# Mutating a minibinder against a heme oxygenase

The target is a biliverdin-producing heme oxygenase from Lichenihabitantaceae.

Target sequence: MTSGLSSSSSAGRDQAESENAIQDTPHAALRRDTRAWHDRVEAGFAPFDLQQIDGLTGFLRRQAMAVLPLEHELDRMGICDLVPDWPQRRRGDALLADLEQLGSARPAPTAAIVLPSRLHALGALYVLEGSRLGGRVLARRVASSPDPRVRTAVRFLTHRLDKGWSTFLATLDAVPPTSAKLACLRDGATKAFSLFDTAPDEIAPRSGLVHFDNA

Starting binder, 90 residues: SNEEIFEDILEDFEENARDLVDQLRKALEKAKDLSEEEREELKKNYKSLIRSLYNQSIDLLKKYIGGSSSDYRRLLRFAYERLVEEIDEL

This is the structural model for those sequences.
């Protein structure tokens, strides 16, 4: 295991580019091991124009196809035993309220997900909590829309828990970084990413239908 | 504007980073029995978390500002380096 990342006094750019160091904390390892999934999912969301009602609606419906089944499974499997503030982290209601405001049909449940252990669930939650990053930027873009129906549909994007990300990261990094535990975290995160994964050219041809697809 | 995007990203970074520094300070104050080696290991772990927040914020700057982000990344780096110095002094 190399730890050369700590040697730079100008830590910014160089440390950003060397974040791939082997055998890091659980968060660093998970971020490294799922980077390709993150980039793929991000590319799938890039075509949505969030200042237009159809673009924001499509974006939120795509989010719902992953957020709703993930939150359902996290509730069912009892993640709150490990993450006590889990109930306050749910965004499903905020998401549905935004869609209702935009005149969208309620999303139907699509894929089911099963998280067989607390560590798989923690890895999946990493994906949900990480999906908040940049939300303040996106919310500002939505709020600047020329369409008044769009400007205030920001409940999902502005949903936040005070100290939520930092508290979650500390919980994640309390996991002993054994190979078996890191694999469970990665497997849970991969399952969660796969629910978000839809290439733009694989979106259903009809309005209101959303396919979850592995590309 | 790019400045507004930077301010949003910086604010998120600083809010989360401050919370982590405060958690570390409390942990060091409460755990009077830690050896110097254990104290340095805890500081190292929290610096790793701060570095991860910083790297995520750099990624967001590149994503939303693009090629114009270099001055903003430098400002973010200054903010990051101050937090690391603060941890080193705990």
């Amino acid at each position: 295991m190399t730890s050369g990342l700590s040697s730079s006094s100008s830590a910014g750019r160089d440390q950003a580019e060397s974040e791939n160091a082997i055998q890091d904390t659980p968060h660093a390892a998970l971020r490294r091991d799922t980077r390709a999934w993150h980039d793929r999912v991000e590319a799938g969301f890039a075509p949505f124009d969030l200042q237009q009602i159809d673009g924001l609606t499509g974006f939120l419906r795509r989010q719902a196809m992953a957020v709703l089944p993930l939150e359902h499974e996290l509730d069912r499997m009892g993640i709150c035993d490990l993450v006590p503030d889990w109930p306050q982290r749910r965004r499903g209601d905020a998401l549905l309220a935004d869609l209702e405001q935009l005149g969208s049909a309620r999303p139907a449940p699509t894929a089911a997900i099963v998280l067989p252990s607390r560590l798989h669930a923690l890895g999946a939650l990493y994906v949900l909590e990480g999906s908040r990053l940049g939300g303040r930027v996106l919310a500002r873009r939505v709020a600047s829309s020329p369409d008044p129906r769009v400007r205030t549909a920001v409940r999902f994007l502005t949903h936040r828990l005070d100290k939520g990300w930092s508290t979650f990261l500390a919980t994640l990094d309390a996991v002993p970084p054994t190979s078996a535990k890191l694999a469970c975290l990665r497997d849970g995160a991969t399952k969660a990413f796969s629910l978000f994964d839809t290439a733009p050219d694989e979106i259903a041809p009809r309005s209101g239908l959303v396919h979850f697809d592995n590309a | 504007s790019n400045e507004e995007i930077f301010e949003d990203i910086l604010e998120d970074f600083e809010e989360n980073a401050r919370d982590l520094v405060d958690q570390l300070r409390k942990a060091l104050e409460k755990a009077k029995d830690l050896s110097e080696e254990e104290r340095e290991e805890l500081k190292k772990n929290y610096k790793s978390l701060i570095r991860s927040l910083y790297n995520q914020s750099i990624d967001l700057l590149k994503k939303y500002i693009g090629g114009s982000s270099s001055d903003y990344r430098r400002l973010l780096r200054f903010a990051y380096e101050r937090l690391v110095e603060e941890i080193d002094e705990l």

Nothing here is measured: every structure and every effect on binding is a computed prediction.

1. The first mutant combines N16F and Q56M. The binder's Asn16 hydrogen-bonds to the backbone of target Ser166, and its Gln56 to target His27 and Trp165. Our model suggests that the pair greatly hinders recognition of the target. The binder shifts, with Phe16 against target Arg132, Leu133 and Trp165, and Met56 against Arg31 and Leu133. Greasy contacts probably fail to repay the lost hydrogen bonds, though neither mutation is tested alone.

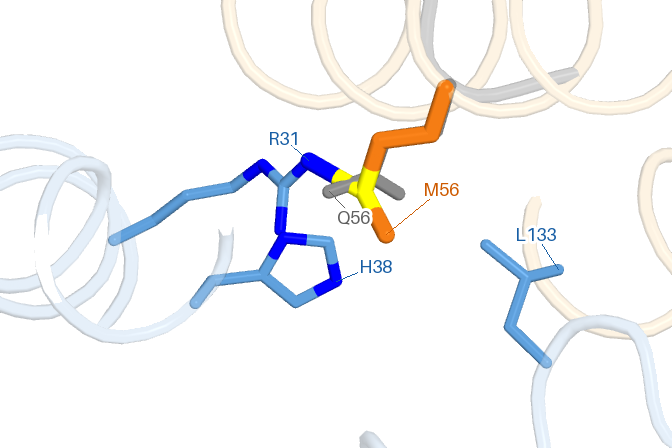
Q56M near target Arg31, His38 and Leu133, with the old side chain gray (overlaid on the new pose), the new one orange and the target blue. Each close-up shows one of several predicted models, with close polar atoms joined by dashes; the text follows the consensus of the predictions, so the two can differ.

2. D8Y and K63F replace residues that form salt bridges with target Arg140 and Glu42, respectively. The predicted effect on the binder's hold: far looser. Tyr8 still hydrogen-bonds to Arg140, but Phe63 only grazes Glu42, and the shifted binder also loses the bridge from its Glu11 to target Arg136. Neutral rings seem poor substitutes for complementary charges here.

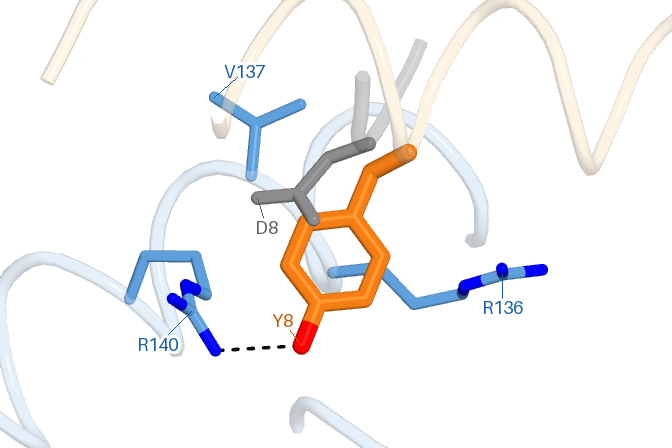
D8Y with target Arg136, Val137 and Arg140.

3. S52L enlarges a serine in the binder's second helix that hardly reaches target His27. If it is introduced, binding is predicted to improve. Leu52 nestles against target His27, Arg31 and Leu169, likely filling space that serine leaves open. This mutant becomes the parent sequence.

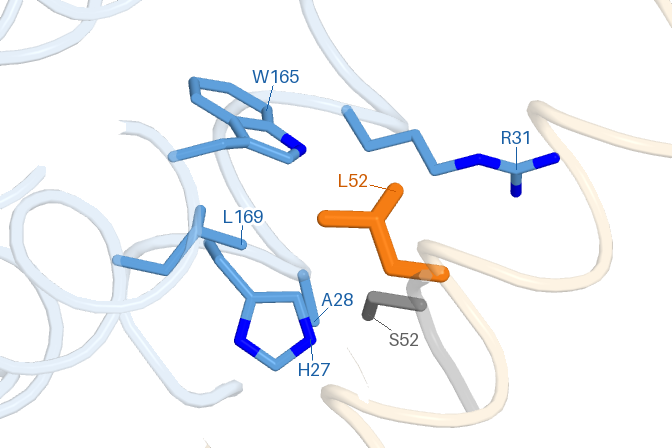
S52L with target His27, Ala28, Arg31, Trp165 and Leu169.

4. Next come L20F, E41K and R82N. Leu20 rests on target Ser166, while Glu41 and Arg82 have no lasting contact with the target. Together, the mutations weaken modelled binding. Phe20 extends to target Leu169 and the other two stay out of contact, but the binder moves and its Asn16 lets go of Ser166. That loss may outweigh the added packing.

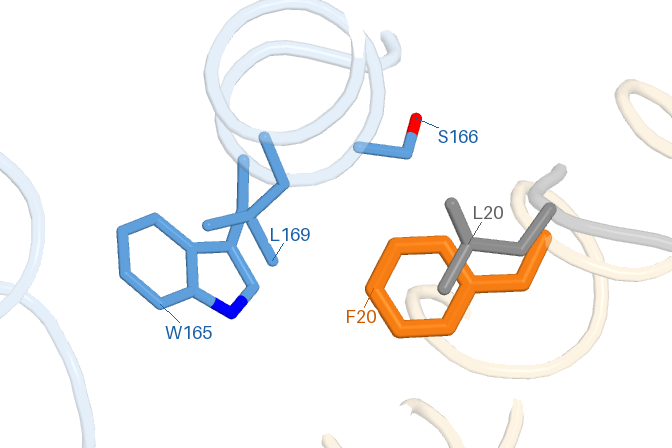
L20F with target Trp165, Ser166 and Leu169.

5. This mutant carries E11P, N45D and Q56F. Glu11 pairs with target Arg136, Asn45 brushes Thr25, and Gln56 touches Leu133 and hydrogen-bonds to Trp165. According to the prediction, the variant binds far worse than the parent sequence. Pro11 gives up the salt bridge, Asp45 makes no stable contact, and Phe56 packs against target Arg31, Leu133 and Trp165 without hydrogen bonding. The binder's Asn16 also loses its bonds to Ser166. Proline may strain the first helix, but several causes are plausible.

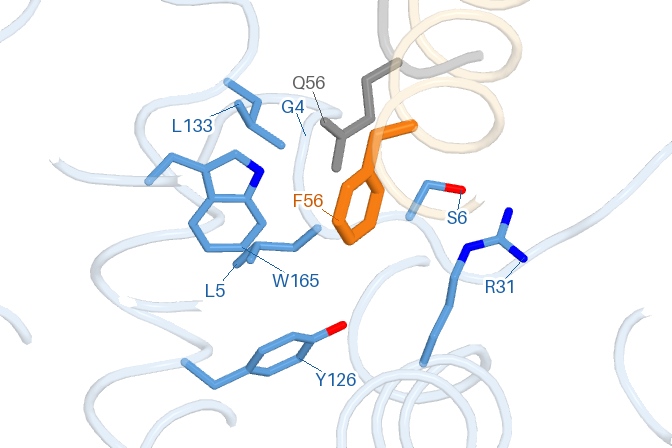
Q56F with nearby target residues, including Arg31, Leu133 and Trp165.

6. N55H and L60V both fall in the second helix, where Asn55 skims target Arg31 and Leu60 lies across Leu133 and Gly134. Note that the pair is expected to weaken the complex. His55 is no closer to engaging Arg31, and Val60 keeps Gly134 but misses Leu133. The shorter reach of valine is the likelier cause.

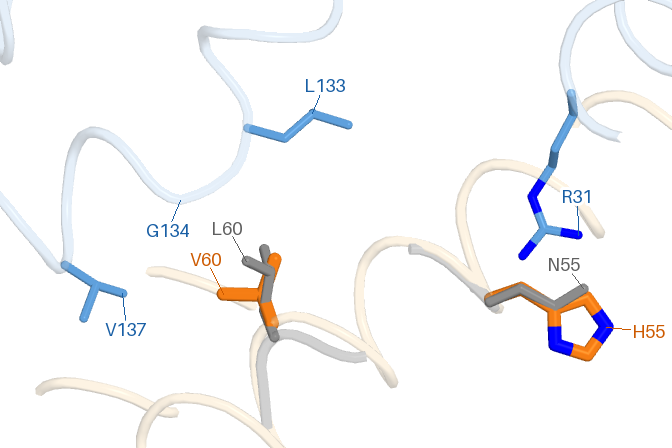
L60V and N55H with target Arg31, Leu133, Gly134 and Val137.

7. E15D and L20I alter the first helix. Glu15 forms salt bridges with target Arg136 and Arg160, and Leu20 touches Ser166. Our model suggests that the mutations have little effect on recognition. Ile20 keeps its contact, while the shorter Asp15 loses both arginines, so these bridges appear dispensable, perhaps because other acidic residues lie nearby. The parent sequence stays.

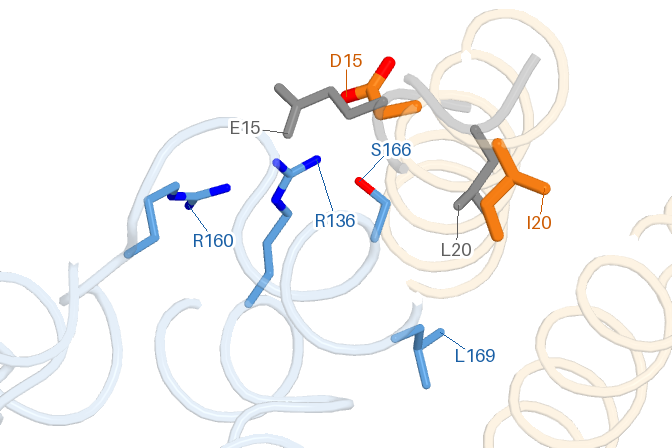
E15D and L20I with target Arg136, Arg160, Ser166 and Leu169.

8. S48R replaces a serine whose hydrogen bonds, including one involving backbone, link it to target His27. The computed effect on the binder's hold: much looser. Arg48 merely brushes target Ala21, and the pose changes, separating the binder's Asn16 from Ser166 and bringing its Lys26 near the like-charged target Lys163. Arginine is probably too bulky for this spot.

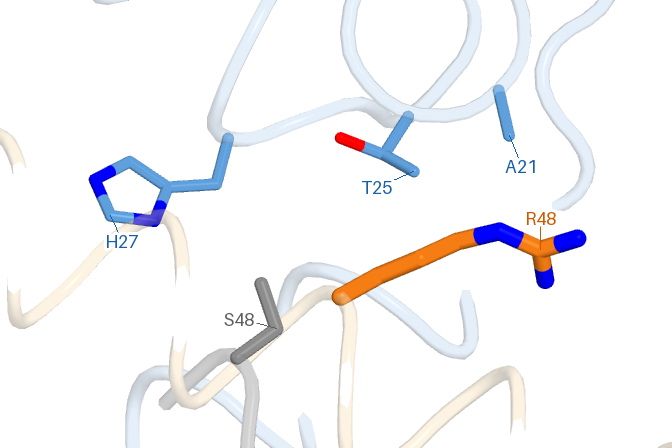
S48R with target Ala21, Thr25 and His27.

9. N55E puts a negative charge where Asn55 lightly touches target Arg31. With this mutation, binding is predicted to stay about the same. Glu55 also just skims the arginine, suggesting that an opposite charge adds little unless the side chains actually pair. The mutation is set aside.

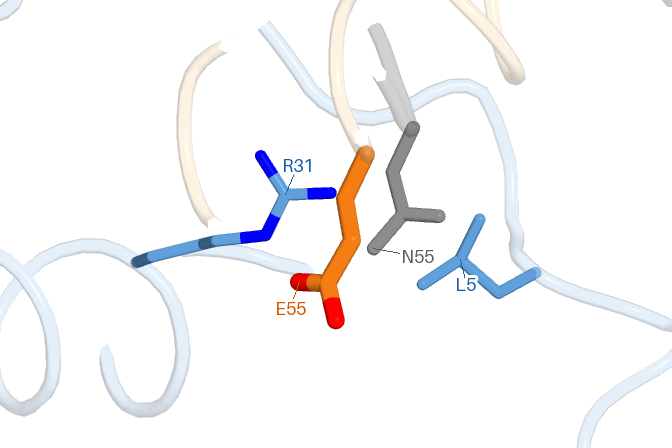
N55E with target Leu5 and Arg31.

10. L52G removes the side chain lying against target His27, Arg31 and Leu169. It weakens predicted binding. Gly52 scarcely meets His27, and the binder's Ser48 and Leu49 lose that residue too, although its Gln56 gains a hydrogen bond there. Lost packing is the likely cost, and glycine also tends to destabilize helices.

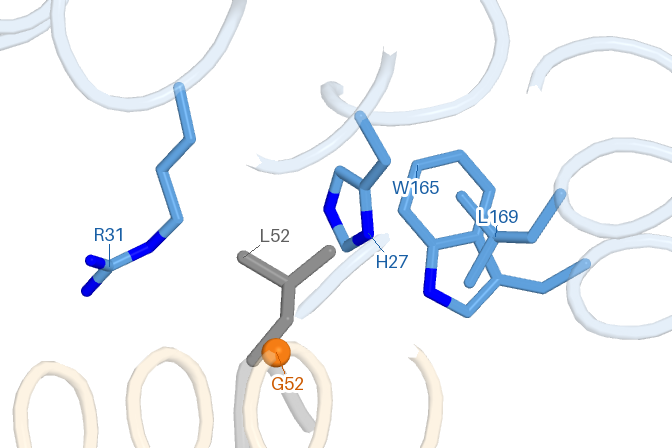
L52G with target His27, Arg31, Trp165 and Leu169.

11. This mutant joins L20F, Q23R and Q56E. Leu20 sits on target Ser166, Gln23 grazes Ser166, Thr167 and Ala170, and Gln56 contacts Leu133 and hydrogen-bonds to Trp165. According to the prediction, it binds better than the parent sequence. In a shifted pose, Phe20 adds target Leu169, Arg23 remains peripheral, and Glu56 hydrogen-bonds to both His27 and Trp165 while leaning on Arg31. The binder's Ser48 gives up His27. Since L20F also appears in the weaker mutant 4, Glu56 is a tempting explanation, but it is not isolated. All three mutations enter the parent sequence.

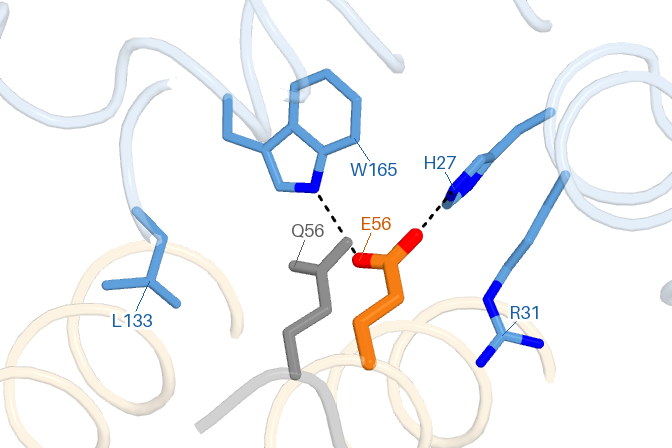
Q56E with target His27, Arg31, Leu133 and Trp165.

12. Y64F takes the hydroxyl off a ring that rests on target Gly134 and Val137. The mutation is expected to leave the complex about as strong as before. Phe64 keeps those contacts and adds target Leu138, so the hydroxyl seems unimportant. The parent sequence retains tyrosine.

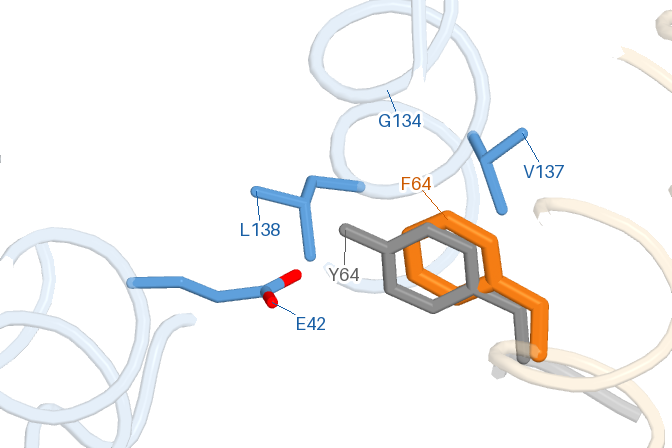
Y64F with target Glu42, Gly134, Val137 and Leu138.

13. I5V trims a first-helix residue that touches target Val137. Our model suggests that it does not appreciably affect recognition. Val5 still reaches Val137, so the extra methyl group apparently contributes little. Ile5 stays.

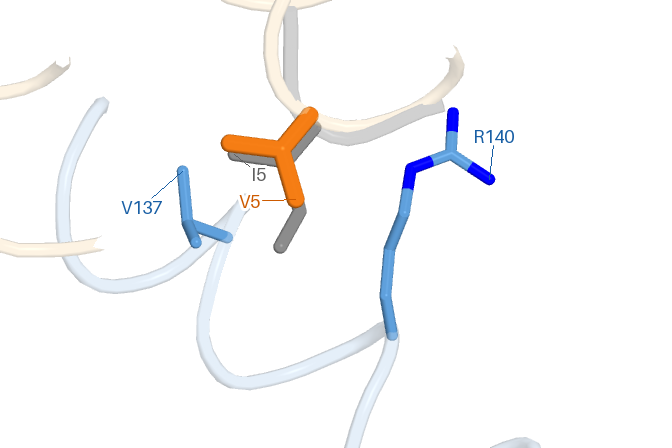
I5V with target Val137 and Arg140.

14. F20L and L52S restore two starting residues, alongside L75I in the third helix. Phe20 contacts target Ser166 and Leu169, Leu52 contacts His27 and Ala28, and Leu75 has no steady partner on the target. The modelled hold is neither clearly tighter nor looser. Leu20 keeps only Ser166, Ser52 hydrogen-bonds to His27, and Ile75 stays out of contact. As the binder resettles, its Leu49 picks up target His27 and Leu169, which may offset the lost packing. The advantage of Leu52 thus seems to depend on context, and the parent sequence is unchanged.

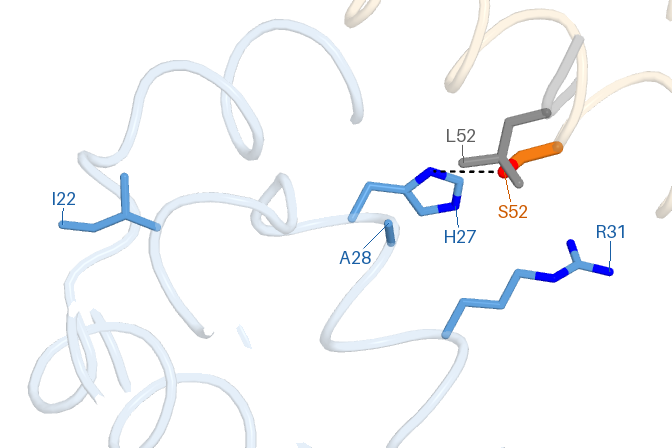
L52S with target Ile22, His27, Ala28 and Arg31.

15. L49K and N55E add charges at positions that only brush target Asp173 and Arg31, respectively. If both are introduced, binding is predicted to improve. Lys49 forms a salt bridge with Asp173 and Glu55 with Arg31, while the binder's Asp12 gains one with Arg136. These pairings probably explain the gain, but because N55E alone made little difference in an earlier parent sequence, it may depend on Lys49 or on the intervening mutations. Both are kept.

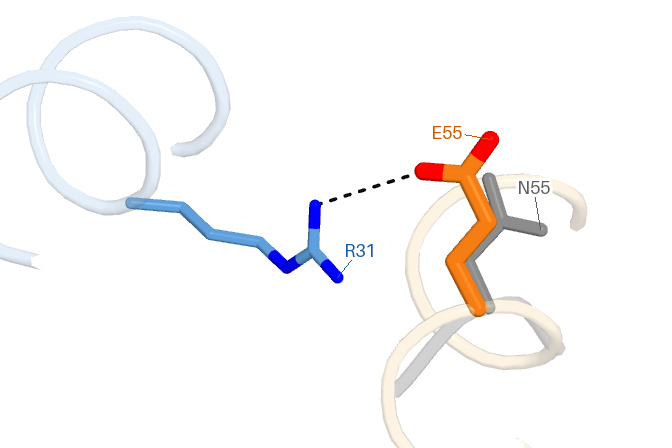
N55E with target Arg31.

Mutant 15 is the best design overall, carrying L20F, Q23R, L49K, S52L, N55E and Q56E. It is predicted to bind far better than the starting binder, with a confidently modelled interface.

Final sequence: SNEEIFEDILEDFEENARDFVDRLRKALEKAKDLSEEEREELKKNYKSKIRLLYEESIDLLKKYIGGSSSDYRRLLRFAYERLVEEIDEL

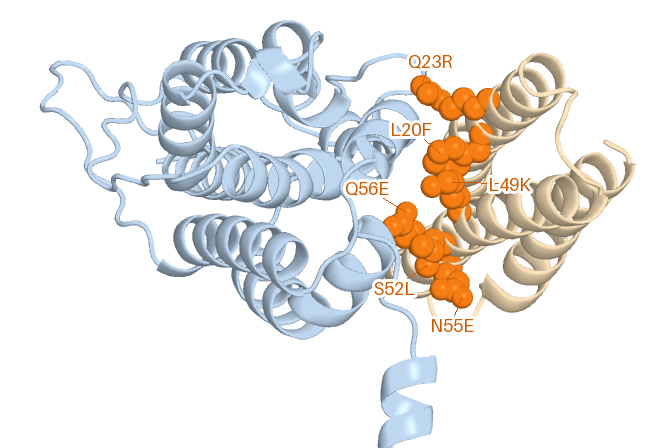
The final complex, with the target pale blue, the binder pale orange and the mutated side chains as orange spheres.

So what does this target want? Along the binder's first helix, the predictions favor acidic residues at 4, 8, 11 and 12, facing target Arg136, Arg140 and Arg160, with more freedom at 15. They also favor Asn16 hydrogen-bonded to target Ser166, a link lost in several weaker mutants. Hydrophobic residues at 5 and 9 cover target Val137, while position 20 accepts leucine, isoleucine or, in the right company, phenylalanine.

On the second helix, the predictions favor a hydrogen-bond acceptor such as Glu56 for target His27 and Trp165, with leucine at 52 beside His27, leucine at 60 against Leu133, and an aromatic ring at 64 over Val137. Complementary charges complete the interface: Lys49 for target Asp173, Glu55 and Asp59 for Arg31, and Lys63 for Glu42.

The clearest things to avoid are arginine at 48 and glycine at 52, each predicted to weaken binding on its own. Judging only from combined mutants, the predictions also disfavor proline at 11, valine at 60, and large uncharged or greasy replacements for the polar residues at 8, 16, 56 and 63.